# Reading an antibody interface on a GntR-type domain

The binder, an antibody Fv, covers a mixed surface on an HTH gntR-type domain-containing protein from Flavobacterium. This surface spans a lysine-rich helix, the start of a neighbouring helix, and strands and loops bearing aromatic side chains.

Target: MIKKMTKSVTNIIVNIDNDSSVPKYNQIEQCISNDIINGKIKKGQRIPSITELSNSCSISKDTVGKAYKILRQRNLVFPVFGKGYYVSDNIPVF

Starting antibody: VH: QVQLVQSGAEVKKPGSSVKVSCKASGYSFSAADMNWVRQAPGQGLEWMGRVFAGLDTTDYAEKFKKRVTITADKSTSTAYMELSSLRSEDTAVYYCAREDIDYGGLAYWGQGTLVTVSS VL: EIVLTQSPDFQSVTPKEKVTITCSANSAIRYVYWYQQKPDQSPKLWVHGTSNLASGVPSRFSGSGSGTDFTLTINSLEAEDAATYYCHHLSSSSATFGGGTKVEIK

The two are predicted to dock like this:
Amino acid sequence: MIKKMTKSVTNIIVNIDNDSSVPKYNQIEQCISNDIINGKIKKGQRIPSITELSNSCSISKDTVGKAYKILRQRNLVFPVFGKGYYVSDNIPVF
Amino acid sequence: QVQLVQSGAEVKKPGSSVKVSCKASGYSFSAADMNWVRQAPGQGLEWMGRVFAGLDTTDYAEKFKKRVTITADKSTSTAYMELSSLRSEDTAVYYCAREDIDYGGLAYWGQGTLVTVSS
Amino acid sequence: EIVLTQSPDFQSVTPKEKVTITCSANSAIRYVYWYQQKPDQSPKLWVHGTSNLASGVPSRFSGSGSGTDFTLTINSLEAEDAATYYCHHLSSSSATFGGGTKVEIK
């Protein structure tokens, strides 16, 4: 079964393939990180909070939390009070 | 509502180890960092490290890196901090503190665990 | 390694007077968090992301700053504000606290 999440939350589209061998949290992380690196999500742009993405895409907070933790570890995003997460101004060298 | 309940006070001898537990209830245990912070009598807050249970990843303060082990058990929603080779200057209140998943910051704190290291 | 230096270490202030607490980083950071701690209590998150008051924090508190210099201000000190205040920085691999600022009522 393929579960696709095409909903845009603050202009962000996350596509999940439930039949993939890639864990959902990796699919989310790669979707967002690729969009940041490719410039579809701009430096300083807001992305949904963990709760917002979880609710809009019907994915557990634990799964979204894992994805966002990886994005933070890569210095691609950081949390901001009341507004969720923001894309870092200085994209680190991978 | 998120609650953090820590294990009780301990008295330890120099050279021994202590393991403090922090049981979380309420909210997604695996979606945010659990931090350990200590406070010696009359002193300030000192960050020791953290664990992200969802990925089982840890970060340690350089000062404690060789003596601290921080773990999490998702099945019981419990984090642990073990400090080895105890010295008298390790006498402190040890807090667990959890980051808010959406806002960051140490929004939830345990009641603290006093560890006394004396001869 | 980020080091946060708070100033002053201690203030004794007349009620209704303004309190200013500073937190200086040794290199630029995006934001700080502030915590209030009263004797024999766990710290409480007081200010998120430099300037956003936590739930239940009175509007007489405000946070500001950017780069290396951050400030917590109490516009008109009340008796219940006597406490120690800590700034805190969080990065992808570490965290650190300032040394604290104890505020007392004169």

Numbering runs sequentially along each chain. All structures and binding effects here are computed, not measured. Each step is compared with the reference, the best design so far.

## Step 1: heavy-chain E99Y and Y103I

In CDR-H3, E99 forms a salt bridge with target R72, while Y103 rests against target F81 and G82. Replacing both is predicted to be very harmful. No reliable pose emerges. Losing the charge pair is a plausible cause, but the substitutions cannot be separated.

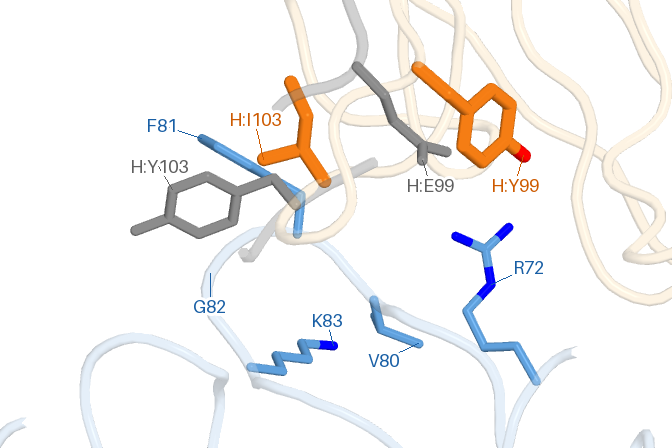
Heavy-chain E99Y and Y103I near target R72, F81 and G82, with old side chains gray, new ones orange and target residues blue. Each close-up shows one of several predicted models, with close polar atoms joined by dashes; the text follows the consensus of the predictions, so the two can differ.

## Step 2: heavy-chain G104A and light-chain Y31F

G104 in CDR-H3 grazes target P79. Y31 in CDR-L1 lies against target F78 and hydrogen-bonds to the P79 backbone. Predicted affinity rises, and this design becomes the reference.

F31 keeps the F78 contact without the hydrogen bond, A104 brushes target R72 and P79, and heavy-chain Y103 leaves target G82. Alanine may steady the loop, or phenylalanine may suit the nonpolar patch; neither is tested alone.

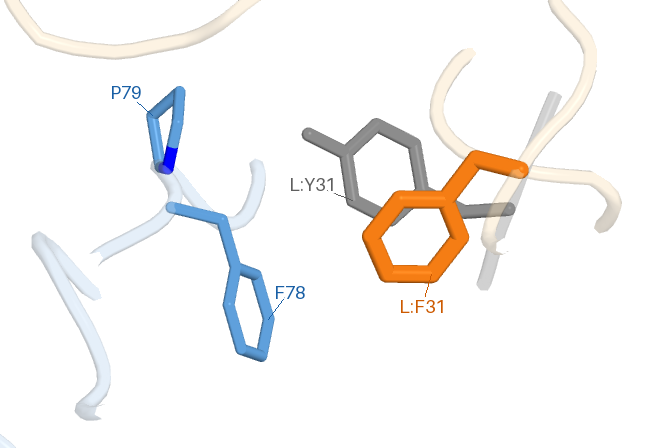
Light-chain Y31F beside target F78 and P79.

## Step 3: heavy-chain F52N

F52 in CDR-H2 lies against target K66 and K69. With asparagine, predicted affinity falls sharply. N52 only skims K69. Lysine has a long hydrocarbon stem, which a small polar amide probably covers poorly.

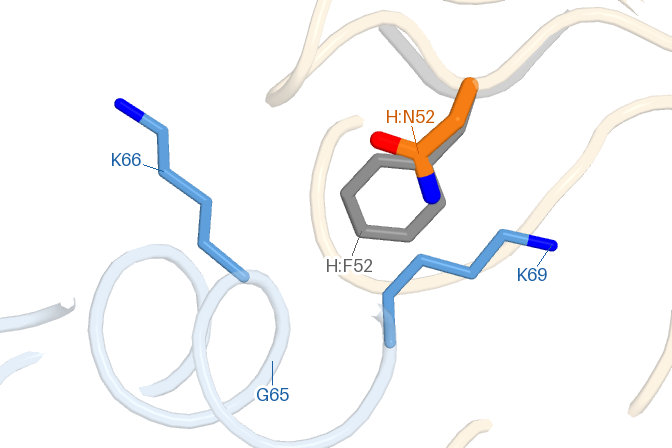
Heavy-chain F52N with target G65, K66 and K69.

## Step 4: heavy-chain Y103S

Y103 now leans on target F81. Serine is predicted to be helpful, and joins the reference.

S103 makes only glancing contact with target P79 and F81, but heavy-chain D102 gains packing against target I50, and light-chain F31 against target V80. Removing the ring may let these neighbours settle closer.

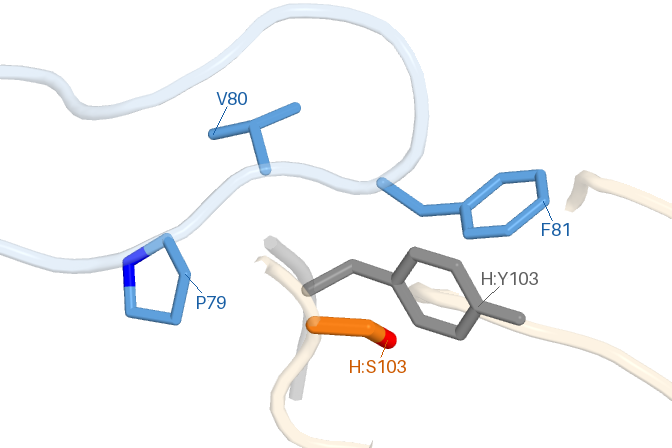
Heavy-chain Y103S with target P79, V80 and F81.

## Step 5: heavy-chain A31V and F52I

A31 in CDR-H1 lightly touches target K61, D62 and G65, while F52 covers target K66 and K69. Predicted affinity falls steeply, and no dependable pose is found. Valine may crowd the helix, or isoleucine may cover the lysines less well.

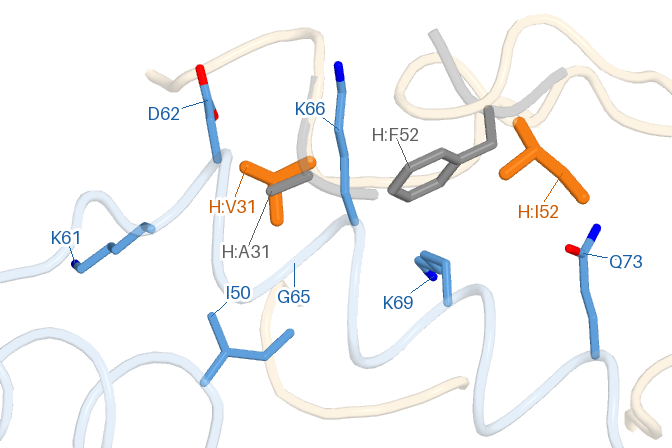
Heavy-chain A31V and F52I near target K61, D62, G65, K66 and K69.

## Step 6: heavy-chain F52W

Tryptophan enlarges the ring that sits on target K66 and K69. The substitution is predicted to be very harmful. The complex has no convincing pose, suggesting that shape matters here beyond being aromatic.

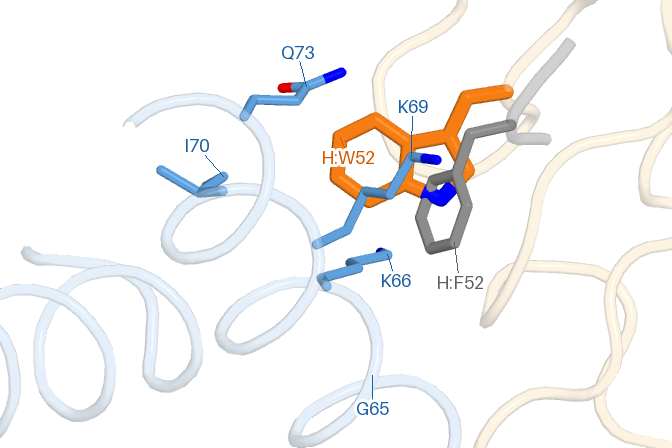
Heavy-chain F52W near target K66, K69 and I70.

## Step 7: heavy-chain F52R and I101P

F52 contacts target K66 and K69. I101 in CDR-H3 nestles against target I50 and K61, and its backbone hydrogen-bonds to target Y85. Predicted affinity falls a long way, with no trustworthy pose. Arginine brings positive charge toward lysines, and proline restricts the backbone and lacks an amide hydrogen. Either could be responsible.

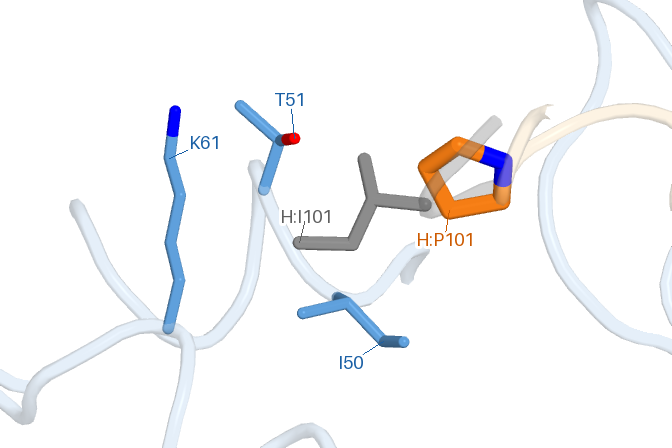
Heavy-chain I101P, placed on the reference pose, with target I50, T51 and K61.

## Step 8: heavy-chain T57L

T57 in CDR-H2 hydrogen-bonds to target Q73. Leucine is predicted to be harmless, with no clear gain, so the reference stands. L57 instead lies against target K69, and this packing may offset the lost bond.

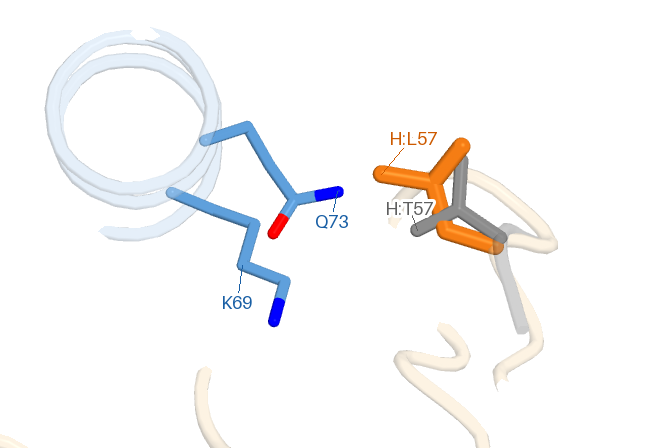
Heavy-chain T57L with target K69 and Q73.

## Step 9: heavy-chain L55D and light-chain R30V

L55 in CDR-H2 fits among target Y25, K66, K69 and I70. R30 in CDR-L1 rests on target F78. Together the substitutions are predicted to be severely harmful, and the pose becomes uncertain. Despite the nearby lysines, aspartate may be costly to bury against nonpolar atoms. The shorter valine could also contribute.

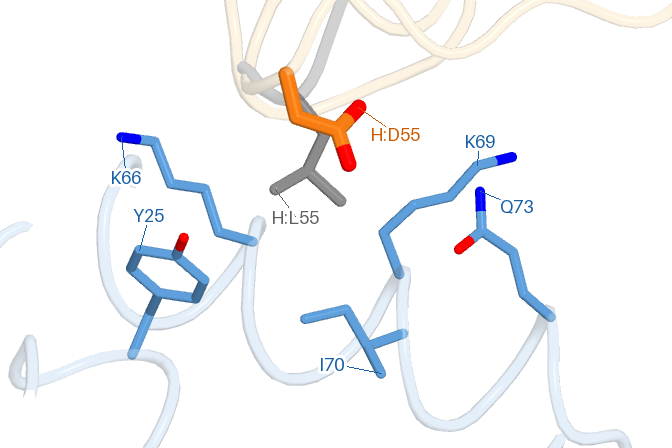
Heavy-chain L55D, placed on the reference pose, with target Y25, K66, K69 and I70.

## Step 10: heavy-chain E99N

This time the salt-bridge partner of target R72 changes alone. Predicted affinity falls sharply. Shorter and uncharged, N99 keeps no stable target contact. The charge pair therefore appears important, consistent with step 1.

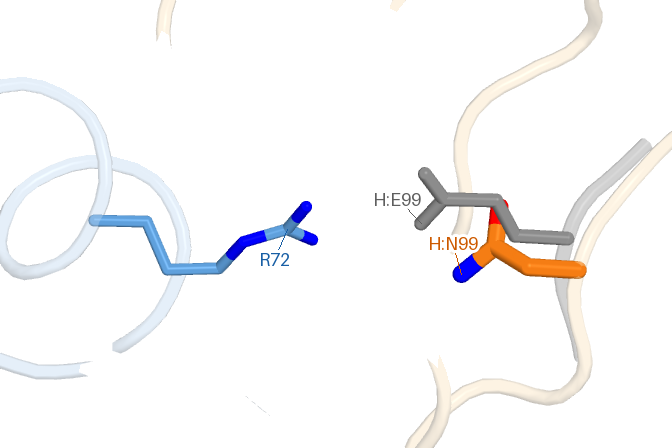
Heavy-chain E99N with target R72.

## Step 11: heavy-chain S30G

S30 in CDR-H1 sits against target D62. With glycine, predicted affinity holds about level, and the reference is retained. G30 hardly reaches D62, so the serine contact probably contributes little.

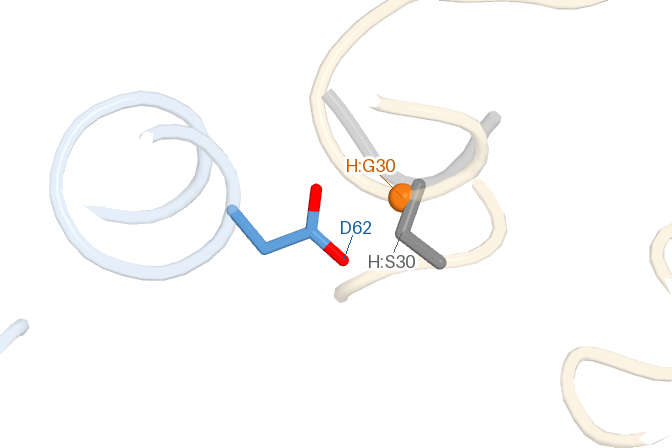
Heavy-chain S30G with target D62.

## Step 12: heavy-chain G54I

G54 in CDR-H2 just brushes target K66. Isoleucine is predicted to be very harmful. No reliable pose remains. The loop may need glycine's backbone freedom, or have little room for a side chain.

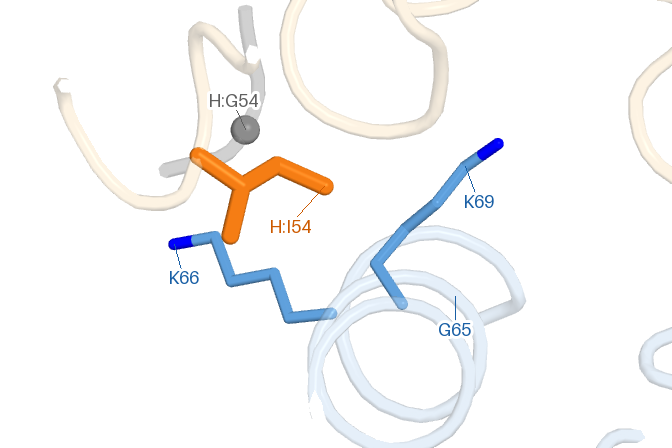
Heavy-chain G54I near target G65, K66 and K69.

## Step 13: light-chain F31Y and Y33V

F31 lies against target F78 and V80, whereas Y33, also in CDR-L1, has no consistent target contact. Predicted affinity falls.

Y31 loses that packing and only grazes target R72, V33 stays clear of the target, and heavy-chain S103 moves against target F81. The result fits a preference for phenylalanine at position 31, but losing the Y33 ring could also unsettle the loop.

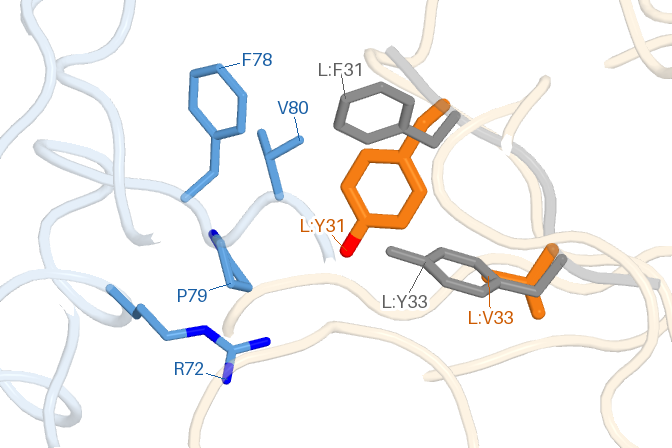
Light-chain F31Y and Y33V with target R72, F78, P79 and V80.

## Step 14: light-chain R30K and Y33T

R30 rests on target F78, and Y33 makes no lasting contact. The pair is predicted to be strongly harmful.

K30 only skims target F78 and D89, T33 remains out of contact, and light-chain F31 loses target V80. Arginine's flat end may suit the aromatic ring better than lysine's amine. Alternatively, Y33 may support its neighbours from within the antibody.

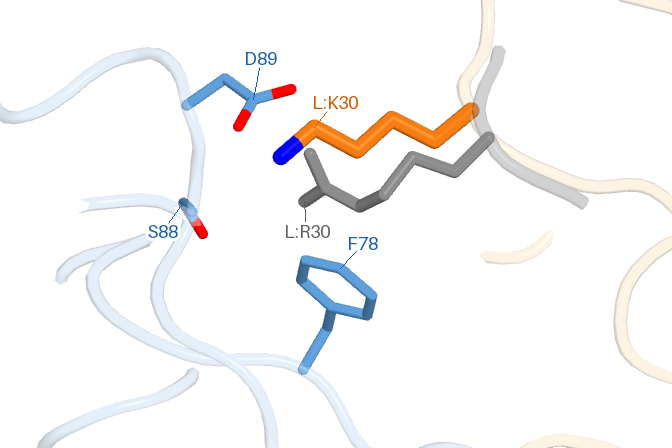
Light-chain R30K with target F78, S88 and D89.

## Step 15: heavy-chain G54Q

Glutamine replaces the glycine that grazes target K66. Predicted affinity falls heavily.

Q54 lies against target D62 and K66 and hydrogen-bonds to the D62 backbone, as heavy-chain A31 now does too. However, heavy-chain L55 loses target Y25, and heavy-chain S30 loses D62. As with isoleucine, a side chain here probably disturbs the loop's fit, outweighing the new contacts.

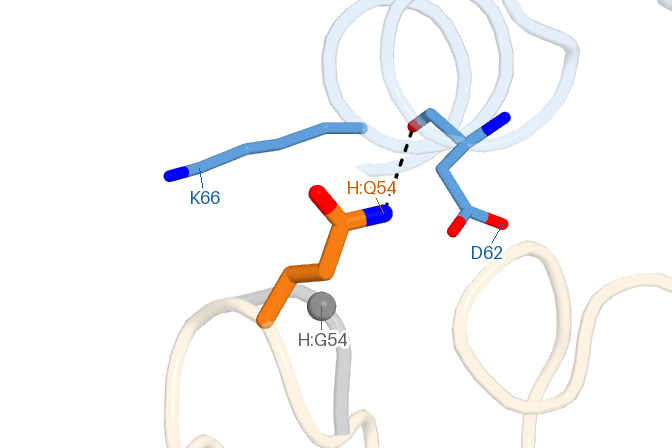
Heavy-chain G54Q with target D62 and K66.

## Step 16: heavy-chain D102W

D102 in CDR-H3 sits against target S49 and I50, hydrogen-bonding to the I50 and T51 backbone and the T51 side chain. Tryptophan is predicted to be very harmful and yields no credible pose. A small carboxylate suits the exposed backbone amides at the start of a helix, a role a bulky indole is unlikely to fill.

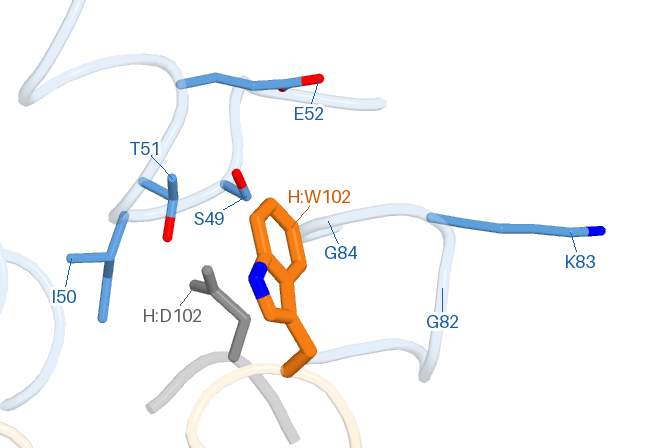
Heavy-chain D102W, placed on the reference pose, with target S49, I50 and T51.

## Step 17: heavy-chain F52I and I101M

F52 covers target K66 and K69, while I101 contacts target I50 and K61 and bonds through its backbone to Y85. Predicted affinity is essentially unchanged, so the reference stays.

The pose shifts. I52 only brushes target K69 and Q73, while M101 keeps I50 and Y85 and reaches G65 and K69. Heavy-chain F29 gains target I50 and K61, and heavy-chain T57 loses its bond to Q73. This rearrangement may compensate for the missing ring, so F52I is not harmful in every setting.

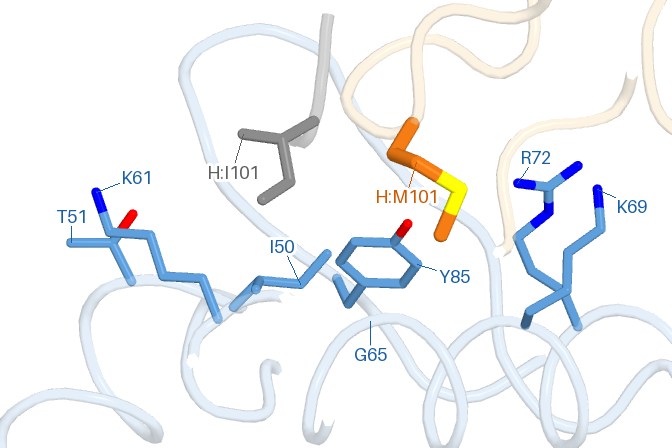
Heavy-chain I101M with target I50, K61, G65, K69 and Y85.

## What the predictions favor

The best design comes from step 4 and carries heavy-chain Y103S and G104A with light-chain Y31F. Its predicted affinity is far above that of the start, and its modelled interface is moderately confident.

Final antibody: VH: QVQLVQSGAEVKKPGSSVKVSCKASGYSFSAADMNWVRQAPGQGLEWMGRVFAGLDTTDYAEKFKKRVTITADKSTSTAYMELSSLRSEDTAVYYCAREDIDSAGLAYWGQGTLVTVSS VL: EIVLTQSPDFQSVTPKEKVTITCSANSAIRFVYWYQQKPDQSPKLWVHGTSNLASGVPSRFSGSGSGTDFTLTINSLEAEDAATYYCHHLSSSSATFGGGTKVEIK

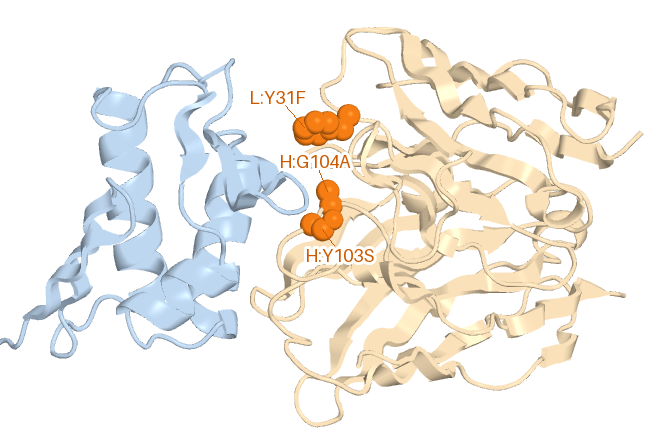
The final complex, with the target pale blue, the binder pale orange and side chains that differ from the start as orange spheres.

The predictions favor acidic side chains at heavy-chain E99, facing target R72, and D102, facing target I50 and T51. Heavy-chain D33 also pairs with target K69, though it is never varied.

The lysine stems of target K66 and K69 suit nonpolar cover from heavy-chain F52 and L55, with glycine kept at position 54. Heavy-chain 101 appears to suit isoleucine or methionine against target I50. Around target F78, V80 and F81, the favored arrangement is light-chain R30, F31 and Y33 with a small serine at heavy-chain 103, although the light-chain evidence comes only from paired substitutions. Heavy-chain 30 and 57 tolerate the changes tried.

On these predictions, avoid removing the heavy-chain E99 charge, adding bulk at heavy-chain 54 or 102, or replacing heavy-chain F52 without compensating contacts.